Side-chain requirements of a minibinder against a Leifsonia sigma factor domain

The target is an RNA polymerase sigma factor 70 region 4 type 2 domain-containing protein from an unclassified Leifsonia, or possibly one domain of it: MDTVDKLTVRKAFATLPDRWRTVLWYSEVEGMGATEIAGKLDITPAAAAMLTYRARQGLRRAWHAAASD

The starting design is a minibinder of 78 residues: SPLRRFVRRVRREYAGSDSPLVQRALELLDESGPEDVPYIAFFLAVVFPPEASPAEFRRAVAIARGEIRAPRRERRAA

Here is the predicted structure of the unmutated complex.
Amino acid sequence: MDTVDKLTVRKAFATLPDRWRTVLWYSEVEGMGATEIAGKLDITPAAAAMLTYRARQGLRRAWHAAASD
Amino acid sequence: SPLRRFVRRVRREYAGSDSPLVQRALELLDESGPEDVPYIAFFLAVVFPPEASPAEFRRAVAIARGEIRAPRRERRAA
């Protein structure tokens, strides 16, 4: 079974581009949808939705990489 | 604050989970100081769930691009 610890989650975030960390904060913490994020980043709603999806997948990949040592 | 609301939502969403990985993450939330709590909550919100609806995501993008019509979600049936 996989495990979780503070070092692994921090390592995962350290590998993300700033735009990905920003959009994850807006979407998860602030609860913003694609239209709201689009306004914050001055991009289209479709681009904001794509960026959010990529950021989520990127965090998943970064975490798995960090967890495997 | 938005962060506290986020953490509370995540705890509620996973209350009663029998996953050992989720239980460990919930323990870390209880044990961690403020600087680590957001990262653990992000693990539960983003990493742990399978990417359950790539089709829903692609549909949302297509709606935002104007390629298909939005469903009548803004109707306030509830």

The site is mostly helical. It combines hydrophobic target residues, including Val4, Val9, Phe13, Leu24, Trp25, Val29, Leu59 and Trp63, with charged ones such as Arg10, Glu28 and Arg60. The binder's third helix supplies much of the interface, supported by the other three. All structures and outcomes here are predictions from a structural model, unverified by measurement. Each candidate carries one swap in the binder and is compared with the reference, the best design so far.

1. Leucine 21 to glutamine alters a second-helix residue that rests against the target's Thr3 and Val4. The candidate is level with the reference by the score and is not kept. Gln21 only grazes target Asp2 and Val4, suggesting that close packing here is dispensable.

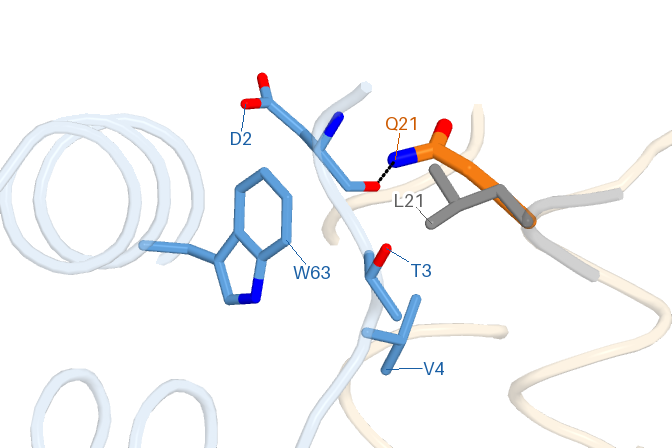
Leucine 21 (gray) to glutamine (orange), with target Asp2, Thr3, Val4 and Trp63 in blue. Each close-up shows one of several predicted models, with close polar atoms joined by dashes; the text goes by what most predictions agree on, which may be fewer bonds.

2. Proline 49 to lysine changes a loop residue whose backbone hydrogen-bonds to target Arg60. By the score, the result is inferior. Lys49 merely brushes Arg60, while binder Leu3 gains contact with target Trp25. Proline's rigidity may help position the loop in this reference.

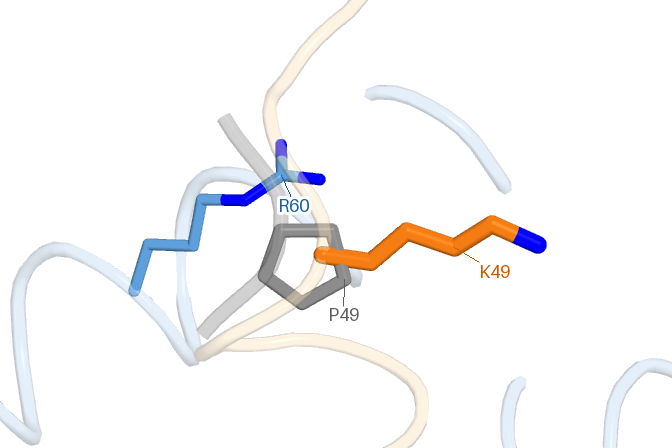
Proline 49 to lysine, with target Arg60.

3. Leucine 28, in the second helix, lies against target Val4 and Asp5 and is swapped to serine. This candidate is far inferior by the score. The model cannot place the binder reliably, perhaps because a small polar side chain leaves Val4 without a hydrophobic partner.

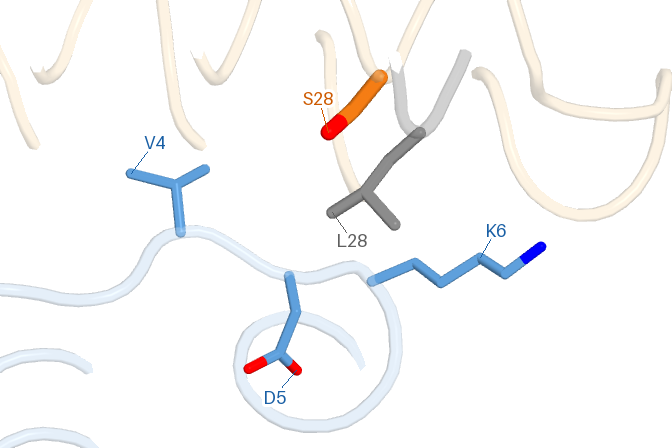
Leucine 28 to serine, with target Val4, Asp5 and Lys6.

4. Valine 47 to methionine lengthens a third-helix residue that touches target Leu59 and Trp63 and hydrogen-bonds through its backbone to Arg60. The swap proves far inferior by the score. No dependable arrangement of the complex emerges; plausibly the space suits compact valine but cannot hold a longer chain.

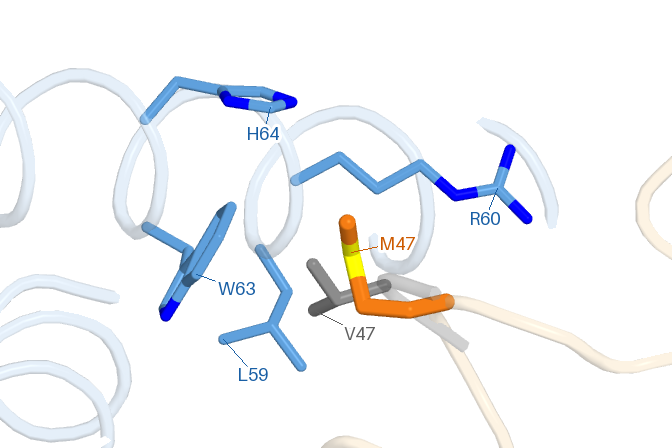
Valine 47 to methionine, with target Leu59, Arg60, Trp63 and His64.

5. Phenylalanine 42 to methionine replaces a third-helix ring lying among target Phe13, Leu24, Trp25, Glu28 and Val29. The candidate is superior by the score and becomes the reference. Met42 keeps the same partners, and its flexible, nonpolar chain may fit them more comfortably than a rigid ring. Elsewhere, binder Arg24 gains a hydrogen bond to the backbone of target Val4, and binder Tyr39 leaves target Val9 and Arg10.

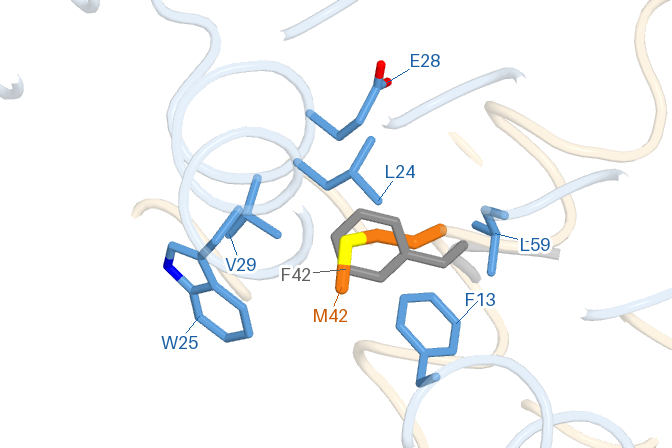
Phenylalanine 42 to methionine, with target Phe13, Leu24, Trp25, Glu28 and Val29.

6. Glutamate 74 to serine removes a charge from a loop position with no lasting target contact. The score is essentially unchanged, and the reference stands. Ser74 likewise finds no steady partner, which probably explains the indifference.

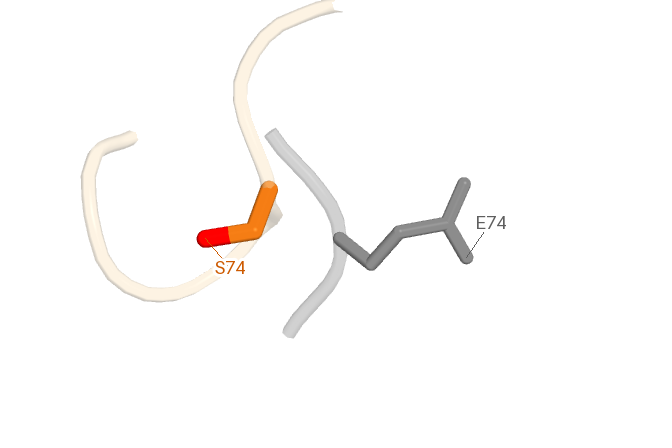
Glutamate 74 to serine, with the earlier binder overlaid on the new pose and no target residue near enough to draw.

7. Methionine 42 to histidine changes the residue that meets target Phe13, Leu24, Trp25, Glu28 and Val29. By the score, it is far inferior. His42 retains only Phe13 and Glu28, and the backbone of binder Pro50 loses its hydrogen bond to target Arg60. Binder Tyr39 regains target Val9 and Arg10, and binder Ile40 also reaches Val9. A polar ring is likely a poor match for this largely hydrophobic patch.

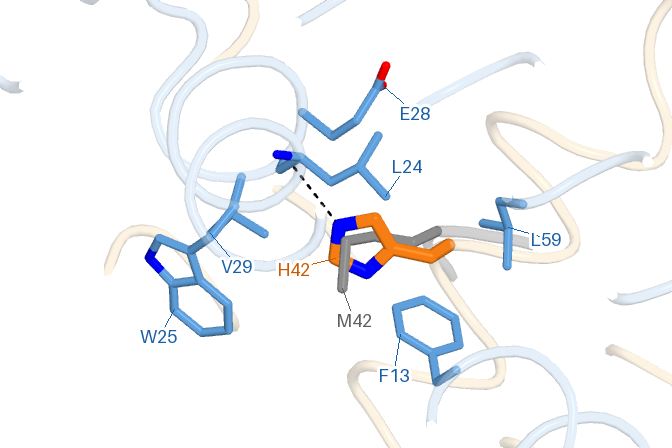
Methionine 42 to histidine, with target Phe13, Leu24, Trp25, Glu28 and Val29.

8. Valine 46 to phenylalanine enlarges a third-helix residue that contacts target Glu28, Arg56 and Leu59, with a backbone hydrogen bond to Arg60. The outcome is far inferior by the score. The binder's placement becomes uncertain, as might be expected if the ring cannot fit between the helices.

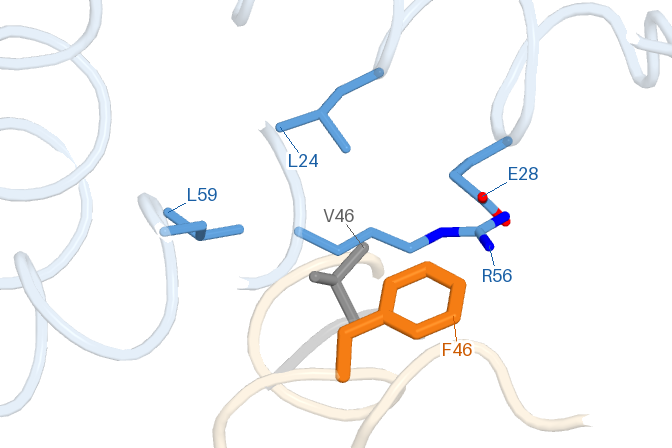
Valine 46 to phenylalanine, with target Leu24, Glu28, Arg56 and Leu59.

9. Leucine 3 to isoleucine reshapes a first-helix side chain touching target Trp25 and Val29. The two designs are comparable by the score, so leucine stays. Ile3 keeps only Trp25, and binder Met42 also loses Val29, while binder Tyr39 gains Trp25. These shifts may offset one another.

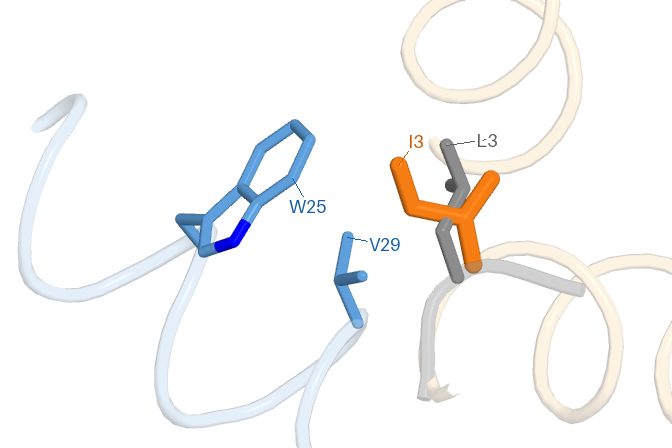
Leucine 3 to isoleucine, with target Trp25 and Val29.

10. Proline 49 to lysine recurs, now alongside Met42, at the loop position whose backbone bonds to target Arg60. This time the candidate is on a par with the reference by the score and is not retained. Lys49 preserves that bond, although binder Pro50 loses its own and binder Val47 leaves target Leu59. The cost of this swap apparently depends on the surrounding design.

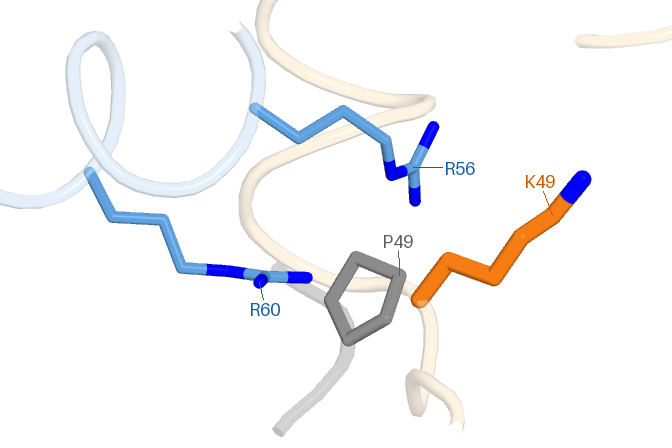
Proline 49 to lysine, with target Arg56 and Arg60.

11. Glutamate 51, a loop residue against target Gln57 and Arg60, is swapped to leucine. The score hardly moves, and the reference remains. Leu51 touches the same residues, so the charge seems unnecessary. Binder Val47 gains a backbone hydrogen bond to Arg60, while binder Pro50 and Arg24 lose their hydrogen bonds to the target.

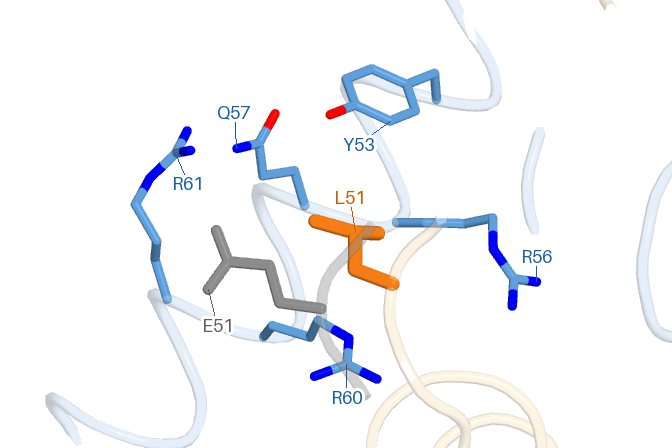
Glutamate 51 to leucine, with target Tyr53, Arg56, Gln57, Arg60 and Arg61.

12. Tyrosine 39 to leucine replaces a third-helix ring that leans on target Phe13. Roughly equivalent by the score, the candidate is set aside. Leu39 contacts Phe13 and target Arg10, while binder Arg24 loses its bond to target Val4. An aliphatic side chain appears sufficient here.

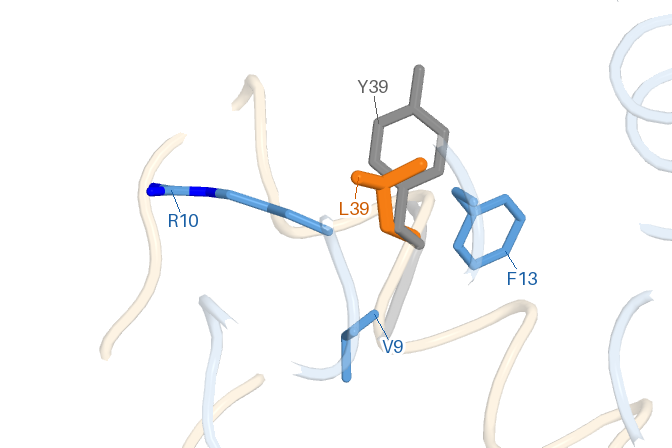
Tyrosine 39 to leucine, with target Val9, Arg10 and Phe13.

13. Aspartate 36 to methionine alters a third-helix residue that touches target Lys6 and forms a salt bridge with Arg10. Neither design is clearly superior by the score, and aspartate stays. Met36 lies along target Lys6, Val9 and Arg10, so nonpolar packing may compensate for the salt bridge. Binder Pro49 and Pro50 lose their backbone bonds to target Arg60.

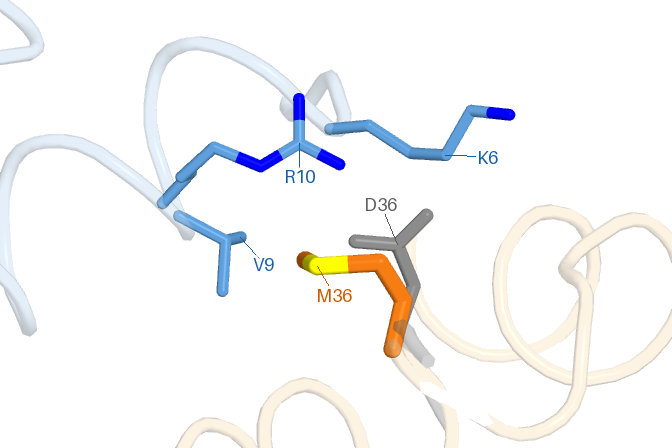
Aspartate 36 to methionine, with target Lys6, Val9 and Arg10.

14. Leucine 28 to histidine revisits the contact with target Val4 and Asp5. The candidate is inferior by the score. His28 instead touches target Asp2 and hydrogen-bonds to its backbone, while binder Leu21 loses target Thr3 and binder Arg24 loses Val4. The new polar bond seems a poor trade for packing along this target loop.

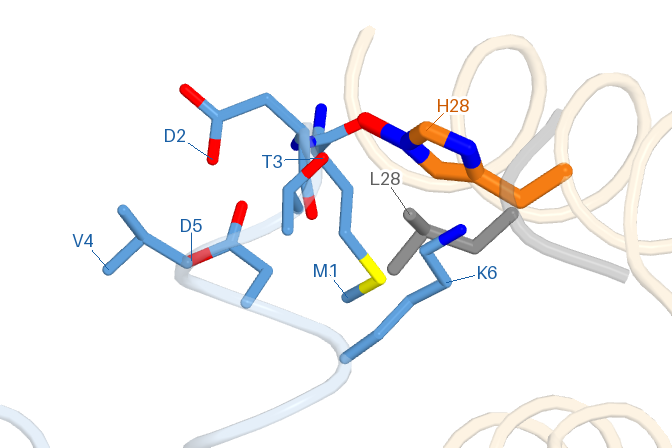
Leucine 28 to histidine, with target Met1 through Lys6.

15. Serine 53 to proline changes a loop residue without a steady target partner. Superior by the score, this candidate becomes the reference. Pro53 makes no stable contact either, and binder Pro49, Pro50 and Glu51 lose interactions with target Arg60. The contacts do not explain the gain, though proline may stiffen the loop leading into the fourth helix.

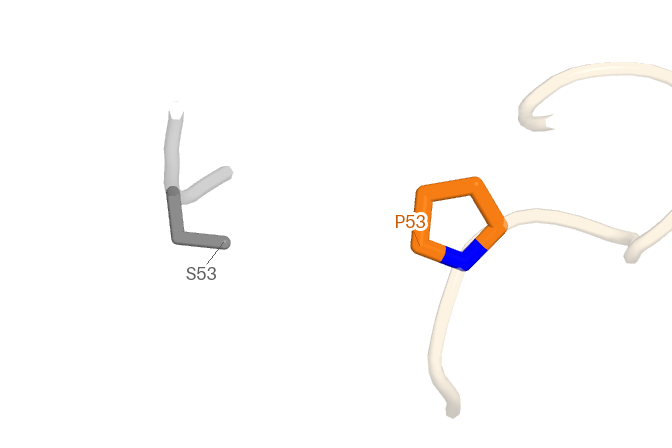
Serine 53 to proline, with the earlier binder overlaid on the new pose and no target residue near enough to draw.

16. Leucine 28, now touching target Val4, Asp5 and Lys6, is swapped to phenylalanine. By the score, the result is far inferior. Phe28 keeps Val4 and Asp5 but loses Lys6, and binder Val61 gains target Met50. These modest changes hardly account for so large a drop. Together with serine and histidine, the result suggests that leucine's shape matters as well as its hydrophobicity.

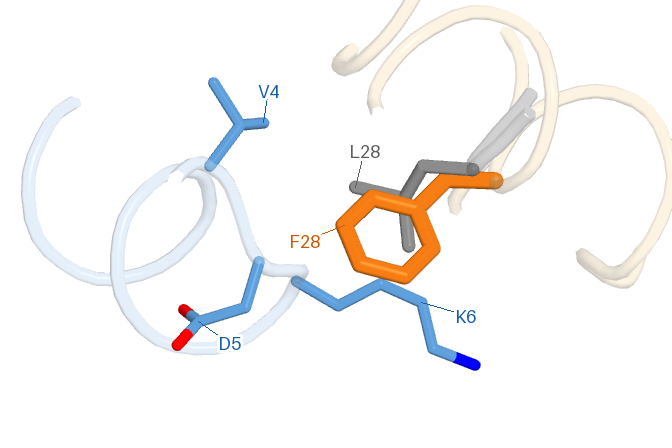
Leucine 28 to phenylalanine, with target Val4, Asp5 and Lys6.

The best design carries phenylalanine 42 to methionine and serine 53 to proline. It is superior to the start by the score, and its interface is predicted with confidence: SPLRRFVRRVRREYAGSDSPLVQRALELLDESGPEDVPYIAMFLAVVFPPEAPPAEFRRAVAIARGEIRAPRRERRAA

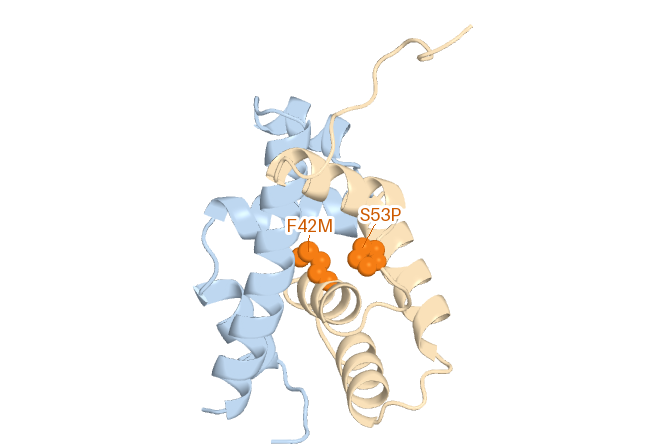
The final complex, with the target pale blue, the binder pale orange, and the swapped side chains Met42 and Pro53 as orange spheres.

The predictions favor a binder whose third helix presents well-fitted hydrophobic side chains. At position 42, against target Phe13, Leu24, Trp25 and Val29, they prefer flexible methionine to phenylalanine and strongly disfavor histidine. At positions 46 and 47, near target Leu59 and Trp63, they favor compact valines over the larger residue tried at each. On the second helix, position 28 is best served by leucine against target Val4, Asp5 and Lys6. Away from the contacts, proline is favored at loop position 53.

Binder positions 3, 21, 36, 39, 51 and 74 tolerate the swaps tried, and neither the salt bridge to target Arg10 nor the loop's hydrogen bonds to target Arg60 appear essential. For predicted binding, the main changes to avoid are polar residues at 28 and 42, an aromatic ring at 28, and extra bulk at 46 and 47.